# Side-chain replacements in a minibinder for cytochrome c2

The target was cytochrome c2 from Rhodobacterales.

Target sequence: MKSMSFTIAAMALFAAPAFAESHVSGDAAAGESVFNQCQACHVVTNDEGETLAGRAGRTGPNLYGIEGRTAGTVEDFRYSSSMVEAGEAGLAWNEEDFAAYTQDPTGFLREYLDDSGARGKMAFKLRSEDDAKNVYAYIVSLGGGTPMEEAEEGSGS

Starting binder sequence: QSLREFFREIAEEMSKEQVLNMIESLEEYLREMDEEFFEDEDDYYDREFYREQRDFLREYYRRHF

All structures and binding outcomes here were computed, and none was measured.

## D42N

Binder residue D42, in helix 3, formed a salt bridge with target R78. With the D42N replacement, predicted binding was preserved. N42 hydrogen-bonded to the same arginine, suggesting that a neutral polar group could stand in for the charge. The starting design remained the parent, the best design so far.

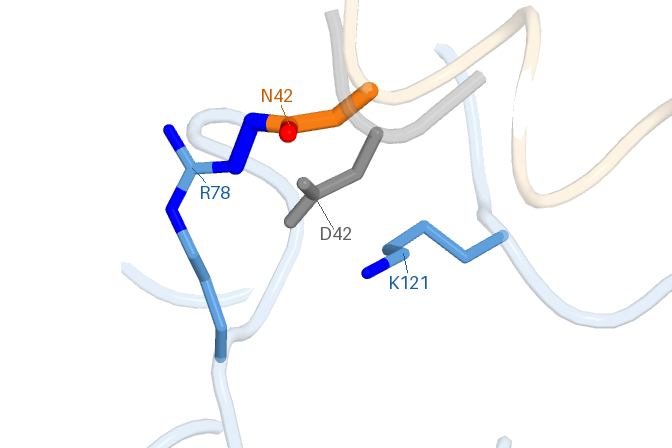
D42N is shown near target R78 and K121, with the old side chain gray, the new one orange and target residues blue. Throughout, dashed lines are the polar contacts of just the one model drawn; the description keeps to bonds found in a majority of the models.

## E24A

E24, in the binder's helix 2, had no stable contact with the target. With E24A, the binder was predicted to grip about as well as before. A24 only grazed target R127, so the glutamate had probably contributed little. The parent was kept.

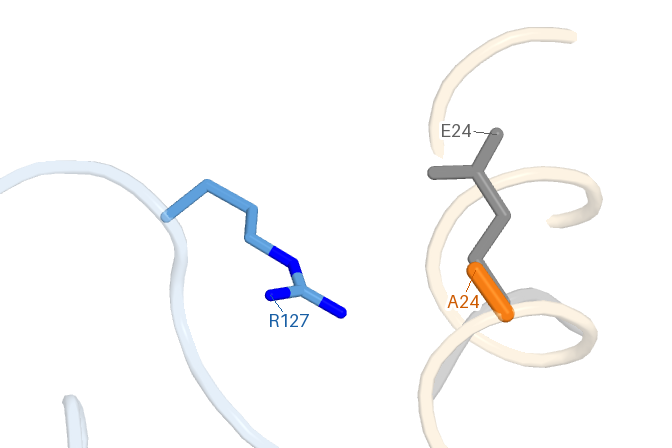
E24A is shown beside target R127.

## M22V

The binder's M22, in helix 2, rested against target Q37 and F124. The M22V variant engaged the target more strongly in the prediction and became the parent. V22 had the same partners, so the contacts did not explain the gain, though a compact, less flexible side chain may have fitted better.

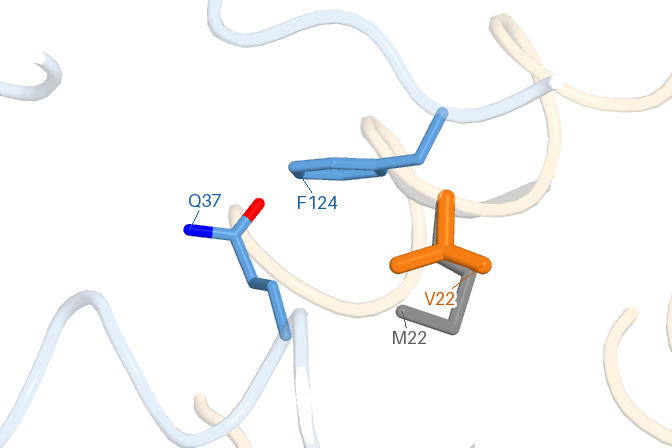
M22V is shown with target Q37 and F124.

## S25N and Y50F

Binder S25, in helix 2, touched target F124 and hydrogen-bonded to R127 and the K125 backbone. Y50, in helix 3, bonded to the target's K121 backbone and lay against A123. The two replacements diminished predicted binding and were dropped.

N25 kept the backbone bond but lost the one to R127. F50, lacking a hydroxyl, only packed against target C41, T59 and A123. Binder Y29 also lost its hold on target G120 and K121. The missing hydrogen bonds may have mattered, but neither replacement could be blamed alone.

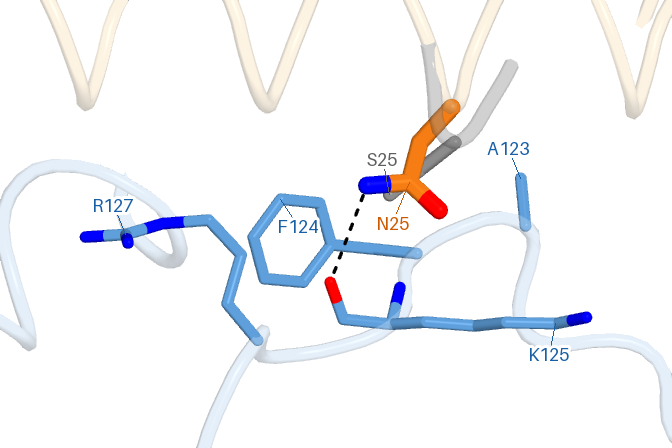
S25N is shown with target A123, F124, K125 and R127.

## I10V

I10, in the binder's helix 1, packed against target Q39, A40 and R55. With I10V, the modelled grip was about the same, and the parent stayed. The shorter valine still reached Q39 and A40, so the R55 contact appeared dispensable.

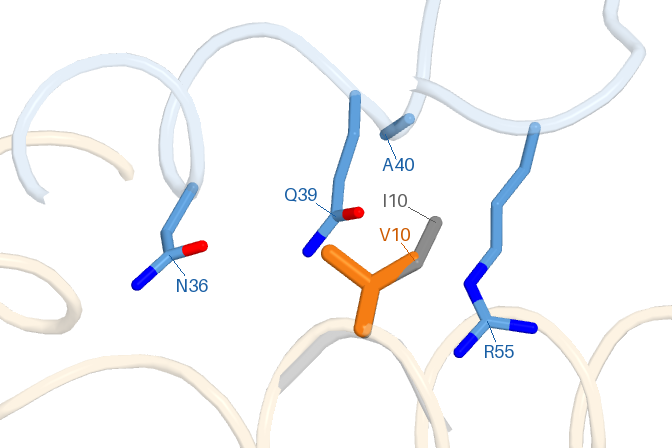
I10V is shown with target Q39, A40 and R55.

## Q53F

Binder Q53, in helix 3, only brushed target A40. The Q53F variant was predicted to engage the target about as strongly as the parent and was not retained. Its ring settled against A40, apparently adding too little packing to matter.

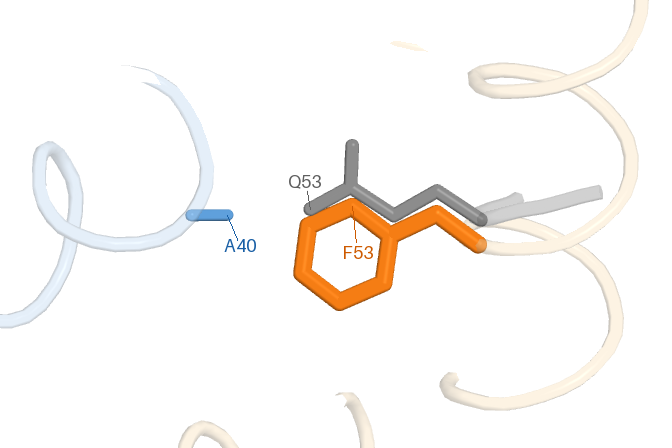
Q53F is shown beside target A40.

## Q18L and E24L

In binder helix 2, Q18 hydrogen-bonded to the backbone of target S33 and touched Q37, while E24 grazed R127. Predicted binding fell sharply with these replacements, and both were discarded.

L18 still touched Q37 but had no polar side chain for S33, and L24 made no lasting contact. Binder M14 and V22 lost Q37, and N21 lost its bond to the target's K125 backbone. Since position 24 had tolerated alanine, Q18L was the likelier cause, although it was not tested alone.

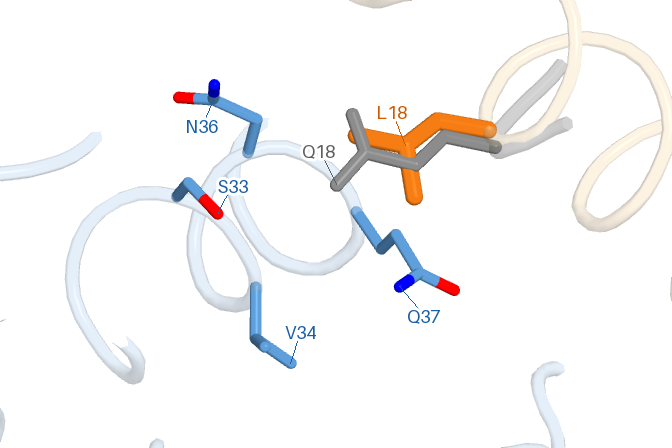
Q18L is shown with target S33, N36 and Q37.

## E13V and D42E

Binder E13, in helix 1, made a salt bridge with target R55, a hydrogen bond to Q39 and a backbone bond to N36. D42 barely reached target R78 in this parent. With E13V and D42E, the expected grip was essentially unchanged, and neither was kept.

V13 held only N36, while the longer E42 formed a salt bridge with R78. Either the changes offset each other or both mattered little.

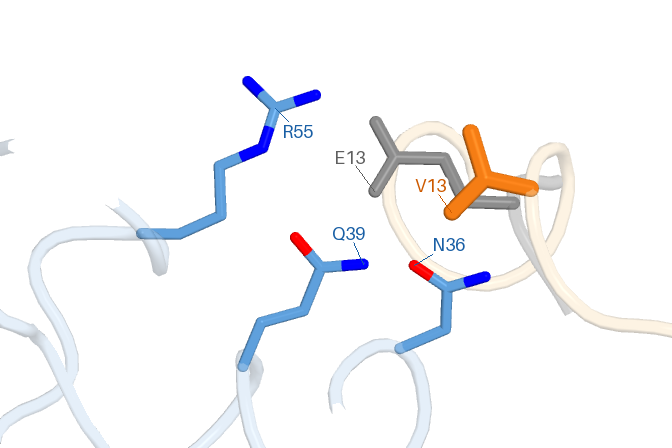
E13V is shown with target N36, Q39 and R55.

## N21D

N21, in binder helix 2, hydrogen-bonded to target Q37, R127 and the K125 backbone. The N21D variant matched the parent in predicted binding and was set aside. D21 traded those bonds for a salt bridge with R127, and binder Q18 gained a backbone bond to Q37, perhaps making an even exchange.

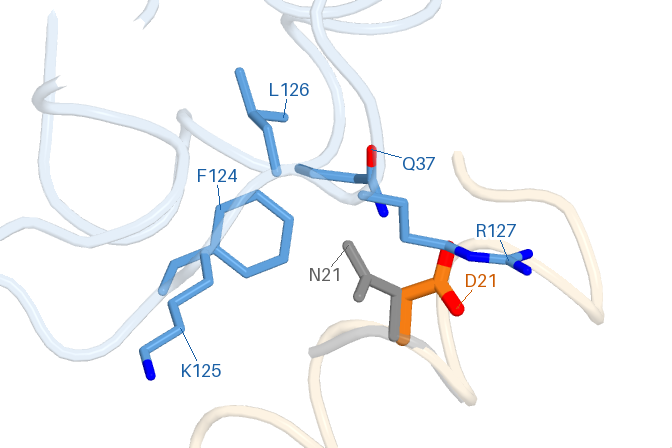
N21D is shown with target Q37, K125 and R127.

## S25D and Y29L

Binder S25 held target F124, K125 and R127. Farther along helix 2, Y29 bonded to the target's G120 backbone and covered K121, M122 and A123. The pair greatly diminished predicted binding, so the parent stood.

D25 gained a salt bridge with R127, but L29 touched only A123, and binder N21 lost its bonds to target Q37 and K125. The new charge pairing probably could not offset the disturbed hydrogen bonds along this helix.

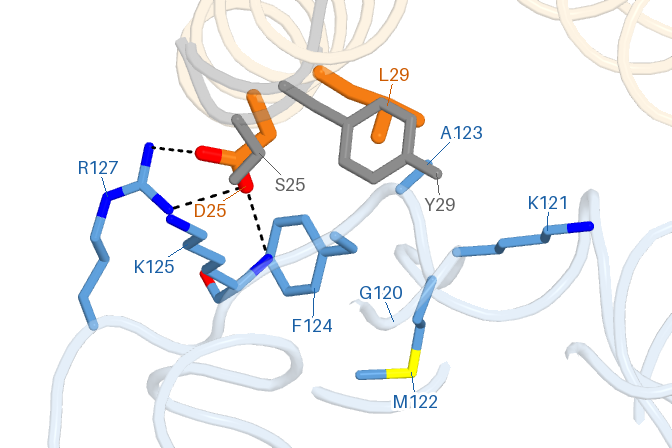
S25D and Y29L are shown with target G120 through K125 and R127.

## Y29E and D46Y

Binder Y29 lay along target G120 to A123, and D46, in helix 3, formed a salt bridge with K121. With Y29E and D46Y, the computed grip stayed about level, and neither was carried forward.

E29 paired with target R119 and touched A123. Y46 bonded to the T59 backbone and packed against T59 and K121, while binder D42 took over the K121 salt bridge. These new contacts may have compensated for the lost ones.

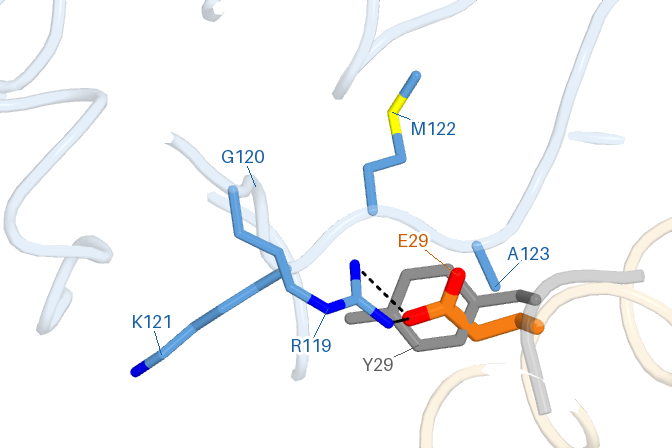
Y29E is shown with target R119 through A123.

## Y29H

Binder Y29, with its bond to the target's G120 backbone, was next replaced alone. The Y29H variant was predicted to engage the target more strongly and became the parent. H29 bonded to the K121 backbone instead and still touched A123, while binder F49 gained contact with target A40. A smaller polar ring may have seated better against this loop.

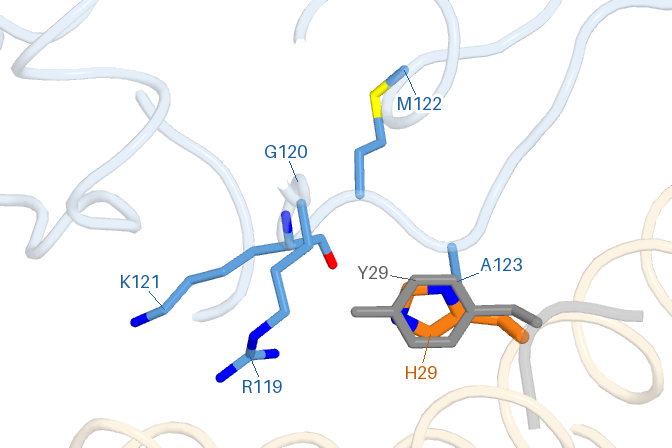
Y29H is shown with target R119 through A123.

## D42T

In this parent, binder D42 formed a salt bridge with target R78. D42T enhanced predicted binding and was kept. T42 packed against R78 and hydrogen-bonded to target K121, and binder D46 regained its salt bridge to that lysine. Asparagine and glutamate (the latter alongside E13V) had brought no gain, so threonine's short, branched shape and hydroxyl probably mattered more than removing the charge.

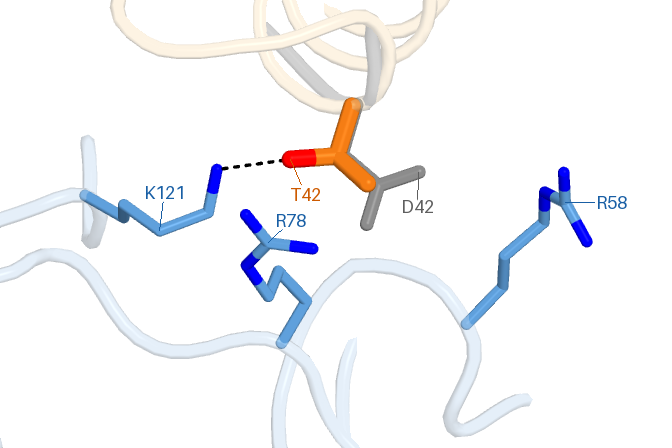
D42T is shown with target R58, R78 and K121.

## D46L

Binder D46 touched target T59 and paired with K121. With D46L, the binder's predicted grip hardly changed, and the parent was retained. L46 packed against both residues. Binder T42 lost its contacts, but D40 formed a salt bridge with K121, suggesting that neighboring acids could share this job.

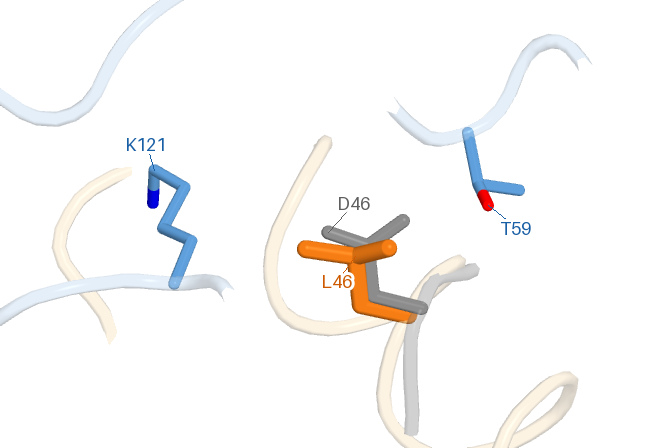
D46L is shown with target T59 and K121.

## D34P and E52D

Neither D34, in the binder loop after helix 2, nor E52, in helix 3, had a stable target contact. The variant carrying D34P and E52D was predicted to bind more strongly and became the parent.

The new residues also stayed clear of the target, but the loop's contacts shifted. Binder E36 and E39 lost salt bridges to target R119, F37 exchanged a backbone bond to R119 for packing, and E39 met target S81. Proline may have favored a useful loop shape, though its effect was not separated from that of E52D.

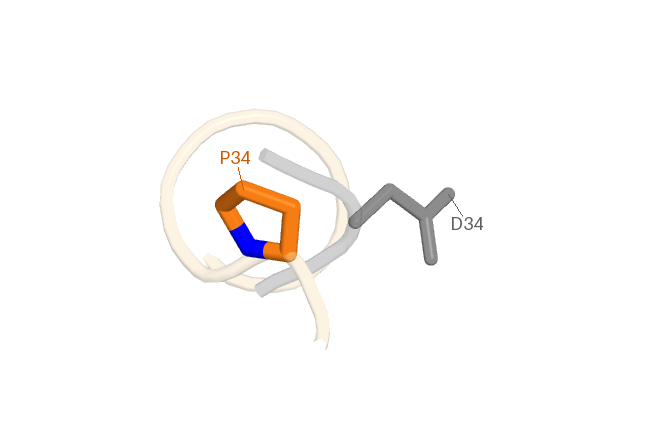
D34P is shown, with no target residue close enough to draw.

## S25P and F37W

Binder S25 touched target F124 and bonded to the K125 backbone, while the loop residue F37 leaned on R119. These replacements diminished predicted binding and were not kept.

W37 added a backbone bond to R119, but P25 only packed against F124 and K125, and binder N21 also lost its K125 bond. Proline lacks a hydroxyl and can distort a helix, making it the more plausible cause.

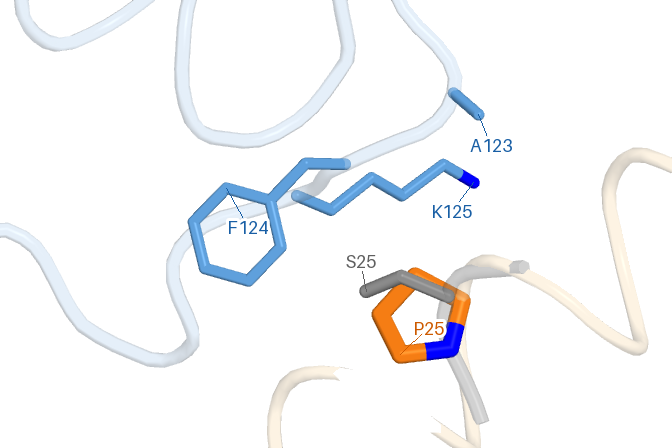
S25P is shown with target A123, F124 and K125.

## Y45W and Y50D

In binder helix 3, Y45 packed against target R58 and T59, while Y50 bonded to the K121 backbone and touched A123. With Y45W and Y50D, the modelled grip was worse, and the parent stayed.

W45 had no stable contact, D50 barely reached A123, and binder F49 lost target A40. The bulkier ring may not have fitted, and aspartate was probably too short to replace tyrosine.

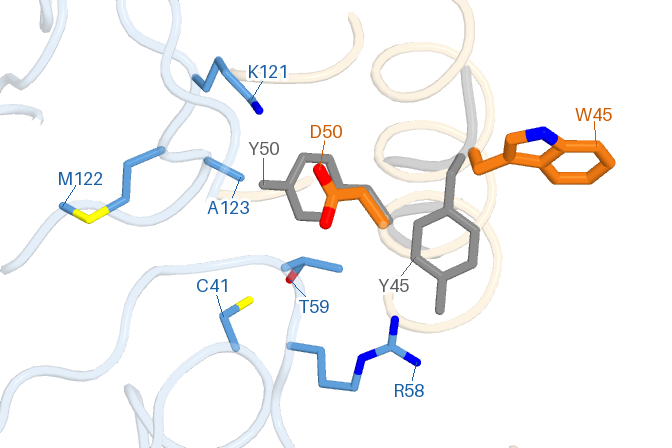
Y50D and Y45W are shown with target R58, T59, K121 and A123.

## E28M and F49Y

Binder E28, in helix 2, formed a salt bridge with target K125, and F49, in helix 3, packed against A40 and T59. The E28M/F49Y variant engaged the target less strongly in the prediction and was dropped.

M28 only grazed K125, whereas Y49 kept its packing and added a bond to the A40 backbone. The lost salt bridge was the likelier cause, though neither replacement was tested alone.

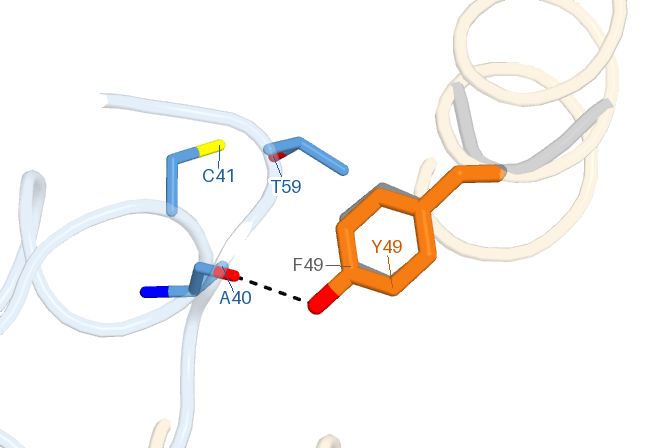
F49Y is shown with target A40, C41 and T59.

## What this target wants from a binder

The best design carried M22V, Y29H, D34P, D42T and E52D. It was predicted to bind far better than the starting design, with a confidently modelled interface.

Final binder sequence: QSLREFFREIAEEMSKEQVLNVIESLEEHLREMPEEFFEDETDYYDREFYRDQRDFLREYYRRHF

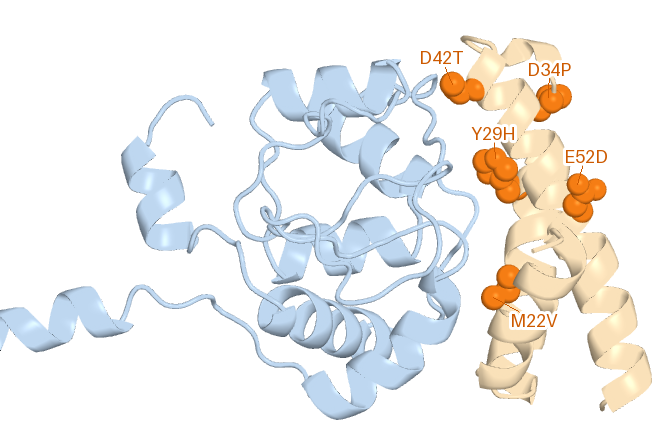
The final complex is shown with the target pale blue, the binder pale orange and the side chains that differ from the start as orange spheres.

The predictions favor a helix 2 that combines compact packing with hydrogen bonds to the target's backbone. Binder Q18 bonded to target S33, N21 and S25 bonded to K125, and V22 sat against Q37 and F124. Histidine was favored at 29, although it retained only its A123 contact in the final model.

In helix 3, the predictions favor threonine at 42, between target R78 and K121, and keeping the aromatic Y45, F49 and Y50 against the target loops around T59 and A123. Binder E28, D40, D43 and D46 supplied acids for the target's basic residues, but extra salt bridges did not reliably help. Helix 1 covered target A40 and R55 through F6, E9, I10 and E13, and tolerated valine at 10 or 13. The gain from P34 with D52 suggests that positions outside the interface also deserve attention.

The predictions argue against removing the polar groups of binder Q18, E28 or Y50, replacing S25, or enlarging Y45. Each of these changes was tested only alongside another, so the warnings remain inferences.